Client: The target is a Globicatella polyketide cyclase / dehydrase and lipid transport protein: MEVAKVLNVPIEDVFDAITLSFKQDYYANTDIELVDEEIVEGLTYIKKFGRNNQNSIRLTVKEFKRPTHYCVVYGSNQGKQEIQYQLRAITDKETEVTYIQVYEPAGIFHKANAWIMDKVFAASVKKKIEAQLTGLESFAKTTSQQINTRK

The starting binder is: DKSGLEGESETVSLIFKMQQIINKILTSAALIAKSKKEIKTGSKKSEKENKELIKKYKKNIKEGLKDFVKVSKEFLESP

Consultant: All structures and binding changes here come from a model's prediction of each variant's interface, not from measurement.

Client: Is the mutant with S to A at binder position 9 predicted to bind more strongly?

Consultant: No, it appears comparable. Alanine meets the target's K47 as serine does, so the hydroxyl seems dispensable. The starting design remains the current lead.

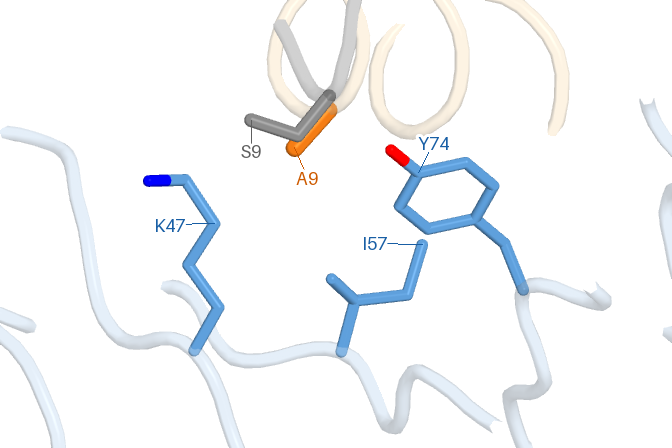
S to A at position 9 near target K47, with the old side chain gray, the new orange and target residues blue. Throughout, dashed lines are the polar contacts of just the one model drawn; the text goes by what most predictions agree on, which may be fewer bonds.

Client: Is F to W at position 75 predicted to make a better binder?

Consultant: No, predicted comparable. Both rings lie against target F121, S124, V125 and K128. Tryptophan adds a hydrogen bond to S124 without evident benefit.

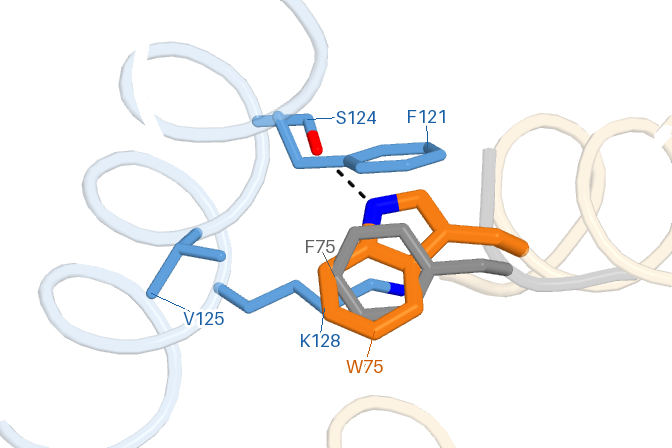
F to W at position 75, with target F121, S124 and K128.

Client: Rate F to W at position 68 as positive, negative or null for predicted affinity.

Consultant: Null, most likely. Either ring rests on target F121, and the larger one finds no further partner.

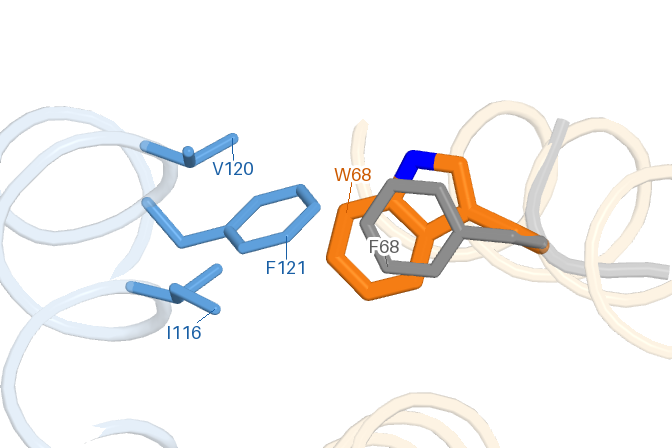
F to W at position 68, beside target F121.

Client: Might E to W at position 8 be expected to weaken binding?

Consultant: No; binding should be similar, so E8 stays. Glutamate hydrogen-bonds to target Y74, Y85 and Q132. Tryptophan trades these for a bond to Y99 and contact with K128 and I129, perhaps an even exchange.

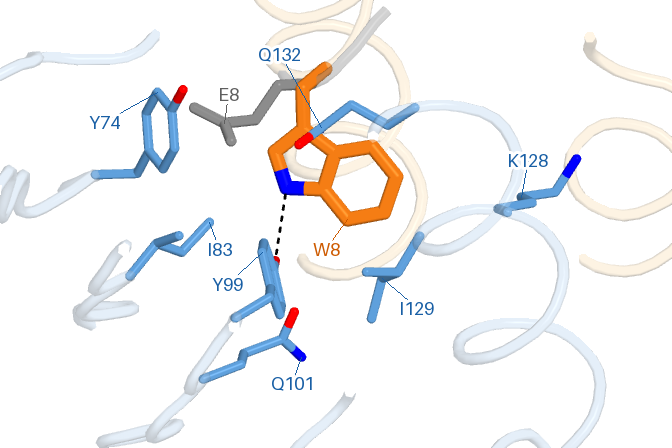
E to W at position 8, among target Y74, Y99 and Q132.

Client: Is Q to F at position 19 predicted to strengthen binding?

Consultant: Yes, it appears to bind far more strongly, and becomes the current lead. Phenylalanine keeps glutamine's contacts with target Y103, N113 and M117 and adds P105. This largely nonpolar patch probably suits a ring better than an amide.

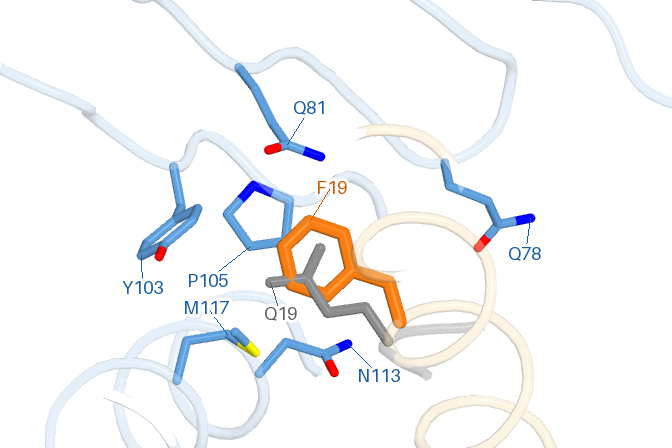
Q to F at position 19, with target Y103, P105 and M117.

Client: Is F to M at position 16 predicted to give the better binder?

Consultant: No, predicted worse. Methionine still reaches target I57 and Y74 but loses S76 and Q81. A flexible chain may cover this stretch of strands less well than a flat ring.

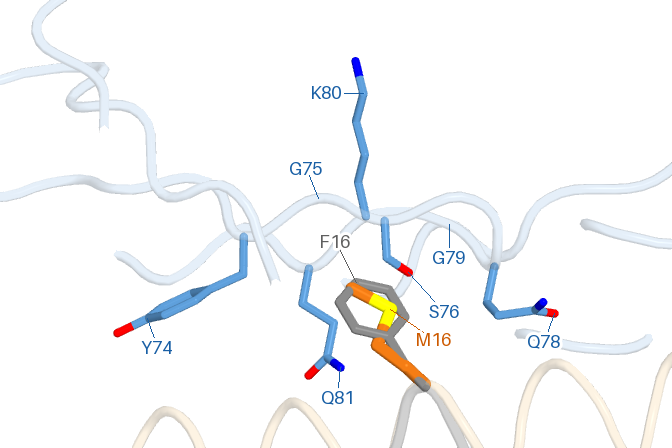
F to M at position 16, with target Y74, S76 and Q81.

Client: How does predicted affinity respond to S to A at position 3, E to H at 10, I to L at 15 and L to V at 26?

Consultant: Very negatively, most likely. Position 3 loses its hydrogen bond to target S21, 10 leaves F49, and 15 leaves M117, while 26 retains F109. No single substitution can be blamed.

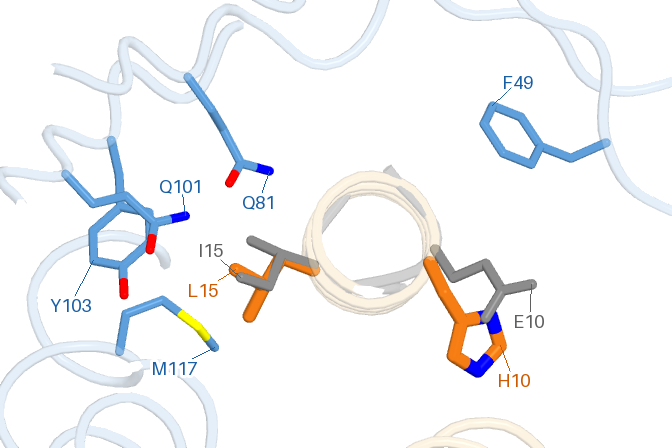
I to L at position 15 and E to H at 10, with target F49, Y103 and M117.

Client: Might G to W at position 4 with L to F at 14 be expected to bind more poorly?

Consultant: No; it should bind better, and is now the current lead. Glycine only grazes the target, whereas tryptophan nestles among its I18, Y85, L136 and F139 and hydrogen-bonds to S21. The binder's F14 newly reaches target F121. Either substitution could help by burying nonpolar surface.

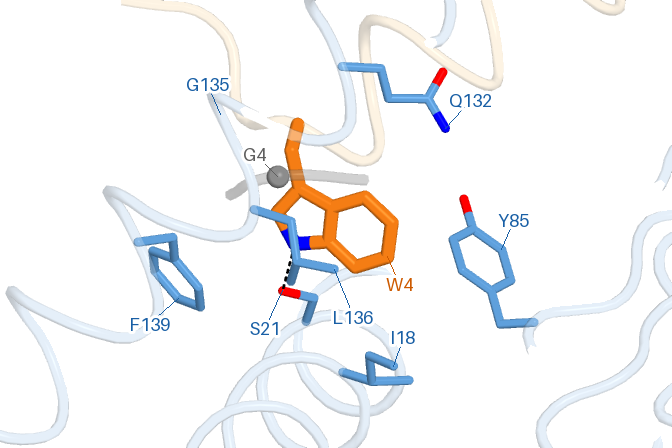
G to W at position 4, among target I18, Y85, L136 and F139.

Client: Is stronger binding predicted for W to N at position 4, L to H at 5, F to L at 16 and N to Y at 23?

Consultant: No, it appears to bind far more weakly. Position 4 gives up target I18, Y85 and F139, and 16 keeps only Q78. Position 5 holds its partners and 23 gains F109, so the lost rings are plausible causes, though not isolated.

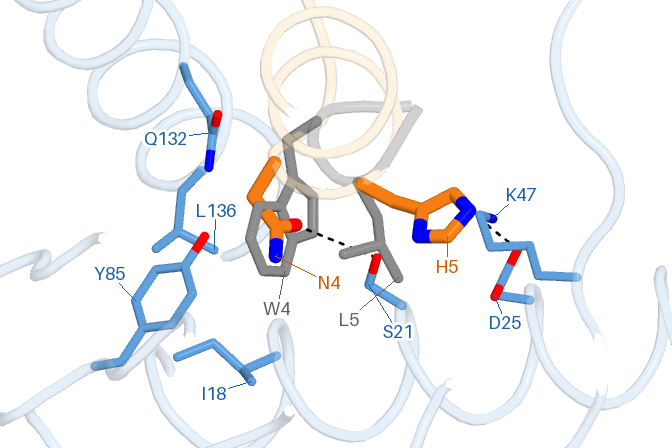
W to N at position 4 and L to H at 5, with target I18, S21 and D25.

Client: Is a better binder predicted from L to F at position 5, V to M at 12, F to H at 14 and F to V at 19?

Consultant: No, predicted much worse. Histidine lets go of target F121, and valine falls short of Q78, Q81, P105 and M117. These losses may outweigh the broader contacts at binder positions 5 and 12.

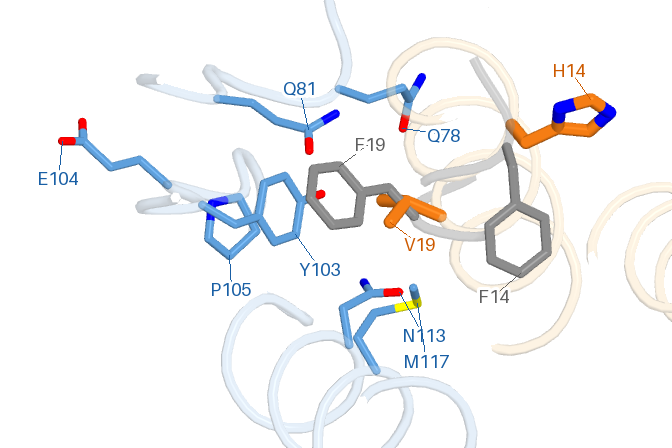
F to V at position 19 and F to H at 14, with target Y103, P105 and M117.

Client: Rate the predicted effect of E to D at position 8, I to L at 15, K to Q at 17 and L to S at 76.

Consultant: Null, most likely. Aspartate loses target Y74 but preserves hydrogen bonds to Y85 and Q132, and leucine at 15 loses M117. Positions 17 and 76 hardly engage the target to begin with.

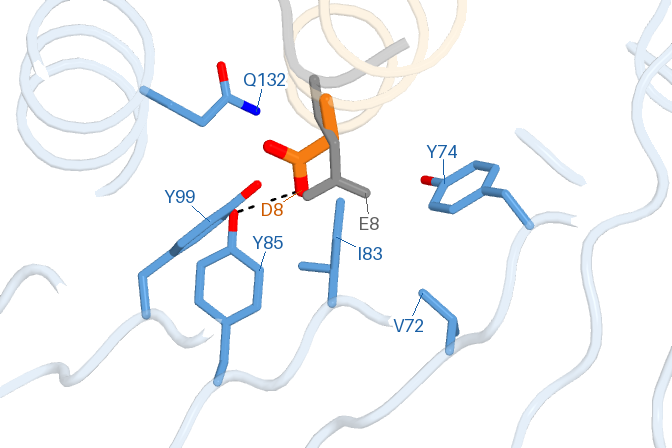
E to D at position 8, with target Y74, Y85 and Q132.

Client: Would you expect poorer binding from I to A at position 15?

Consultant: No; binding should be similar, leaving the current lead unchanged. Alanine keeps target Y103 while shedding Q81 and M117, suggesting that bulk here contributes little.

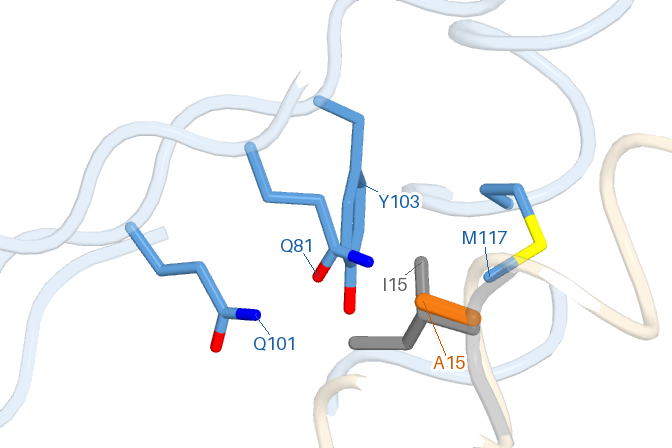
I to A at position 15, with target Q81, Y103 and M117.

Client: Is binding predicted to tighten with W to Y at position 4, F to M at 19, I to L at 22 and N to D at 23?

Consultant: No, it appears weaker. Tyrosine misses target Q132, G135, F139 and the S21 hydrogen bond, while methionine drops Q78, Q81 and P105. Contacts at 22 and 23 change little, which points tentatively to the other substitutions.

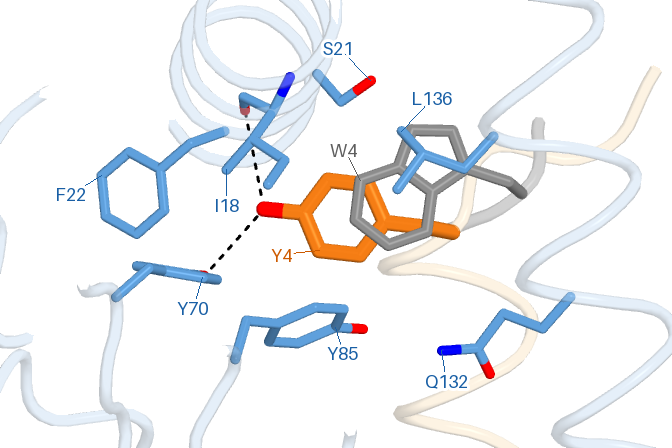
W to Y at position 4, with target I18, S21 and Y85.

Client: Is the mutant with G to L at position 7, S to M at 9, A to Y at 30 and F to W at 75 predicted to be better?

Consultant: Yes, predicted better, making it the current lead. Leucine settles against target Q132, and methionine exchanges a hydrogen bond to K47 for contact with K47, F49 and I57. Tyrosine stays on F109, and tryptophan bonds to S124. Added nonpolar contact may explain the gain; W75 alone looks neutral in the starting design.

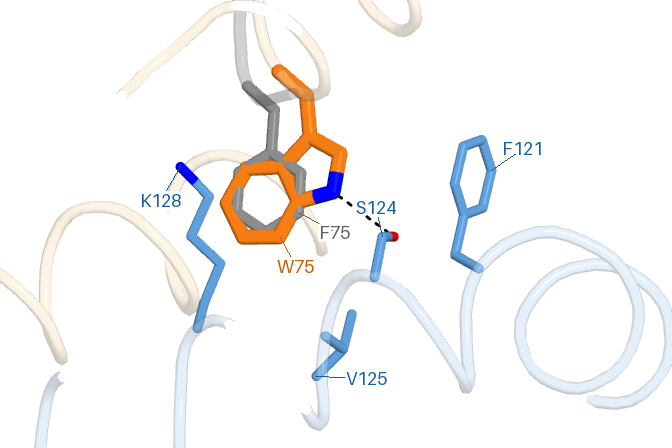
F to W at position 75, with target S124, V125 and K128.

Client: How do you rate F to D at position 19 with P to E at 79 for predicted affinity?

Consultant: Negative, most likely. Aspartate hydrogen-bonds to target Y103 and N113 but abandons P105 and M117, and burying a charge there is probably costly. Position 79 also loses its backbone bond to target K128.

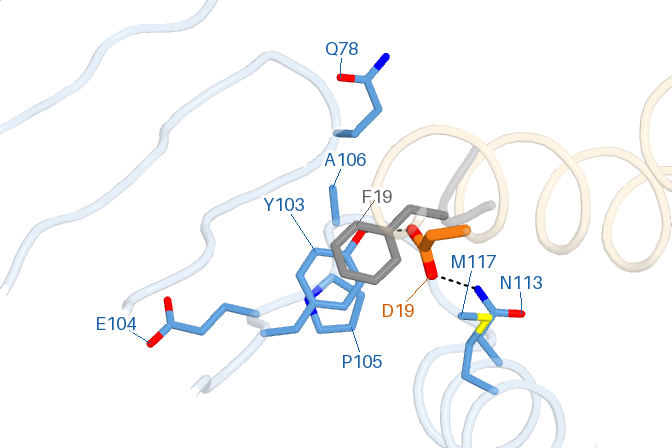
F to D at position 19, with target Y103, N113 and M117.

Client: Might binding suffer with L to F at position 7, Q to F at 20, L to D at 26 and L to M at 76?

Consultant: Yes, poorer binding is expected. Position 26 leaves the target's nonpolar F109, A112 and I116 for H110. The other substitutions keep or extend their contacts, so aspartate is the likeliest cause.

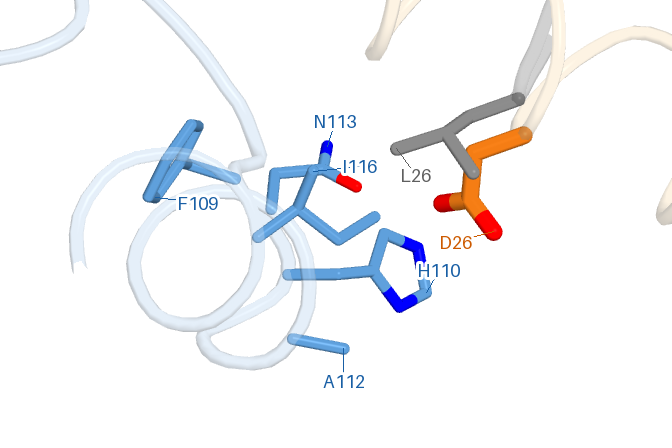
L to D at position 26, with target F109, H110 and I116.

Client: Which design comes out best overall?

Consultant: The one carrying W4, L7, M9, F14, F19, Y30 and W75, predicted to bind far better than the start, with a confidently modelled interface: DKSWLELEMETVSFIFKMFQIINKILTSAYLIAKSKKEIKTGSKKSEKENKELIKKYKKNIKEGLKDFVKVSKEWLESP

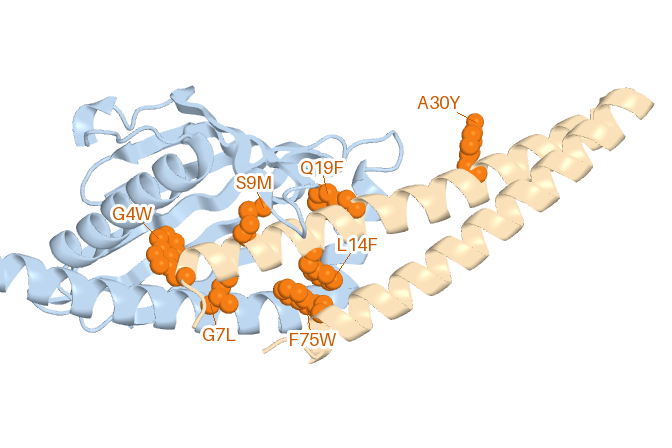
The final complex, with the target pale blue, the binder pale orange and side chains differing from the start as orange spheres.

Client: What does this target want from a binder?

Consultant: The predictions favor large nonpolar side chains along the binder's first helix. The clearest cases are F19, against target Y103, P105 and M117, and F16, across the target's Y74 to Q81 stretch. Support for W4 near target I18 and L136, F14 on target F121, and the binder's L7, M9, L26 and Y30 comes only from combined substitutions.

Positions 8 and 15 seem tolerant, and enlarging the ring at 68 or 75 alone brings no predicted gain. The predictions argue against smaller or flexible replacements for the rings at 4, 16 and 19, and against aspartate at 19 or 26, where it faces nonpolar target surface.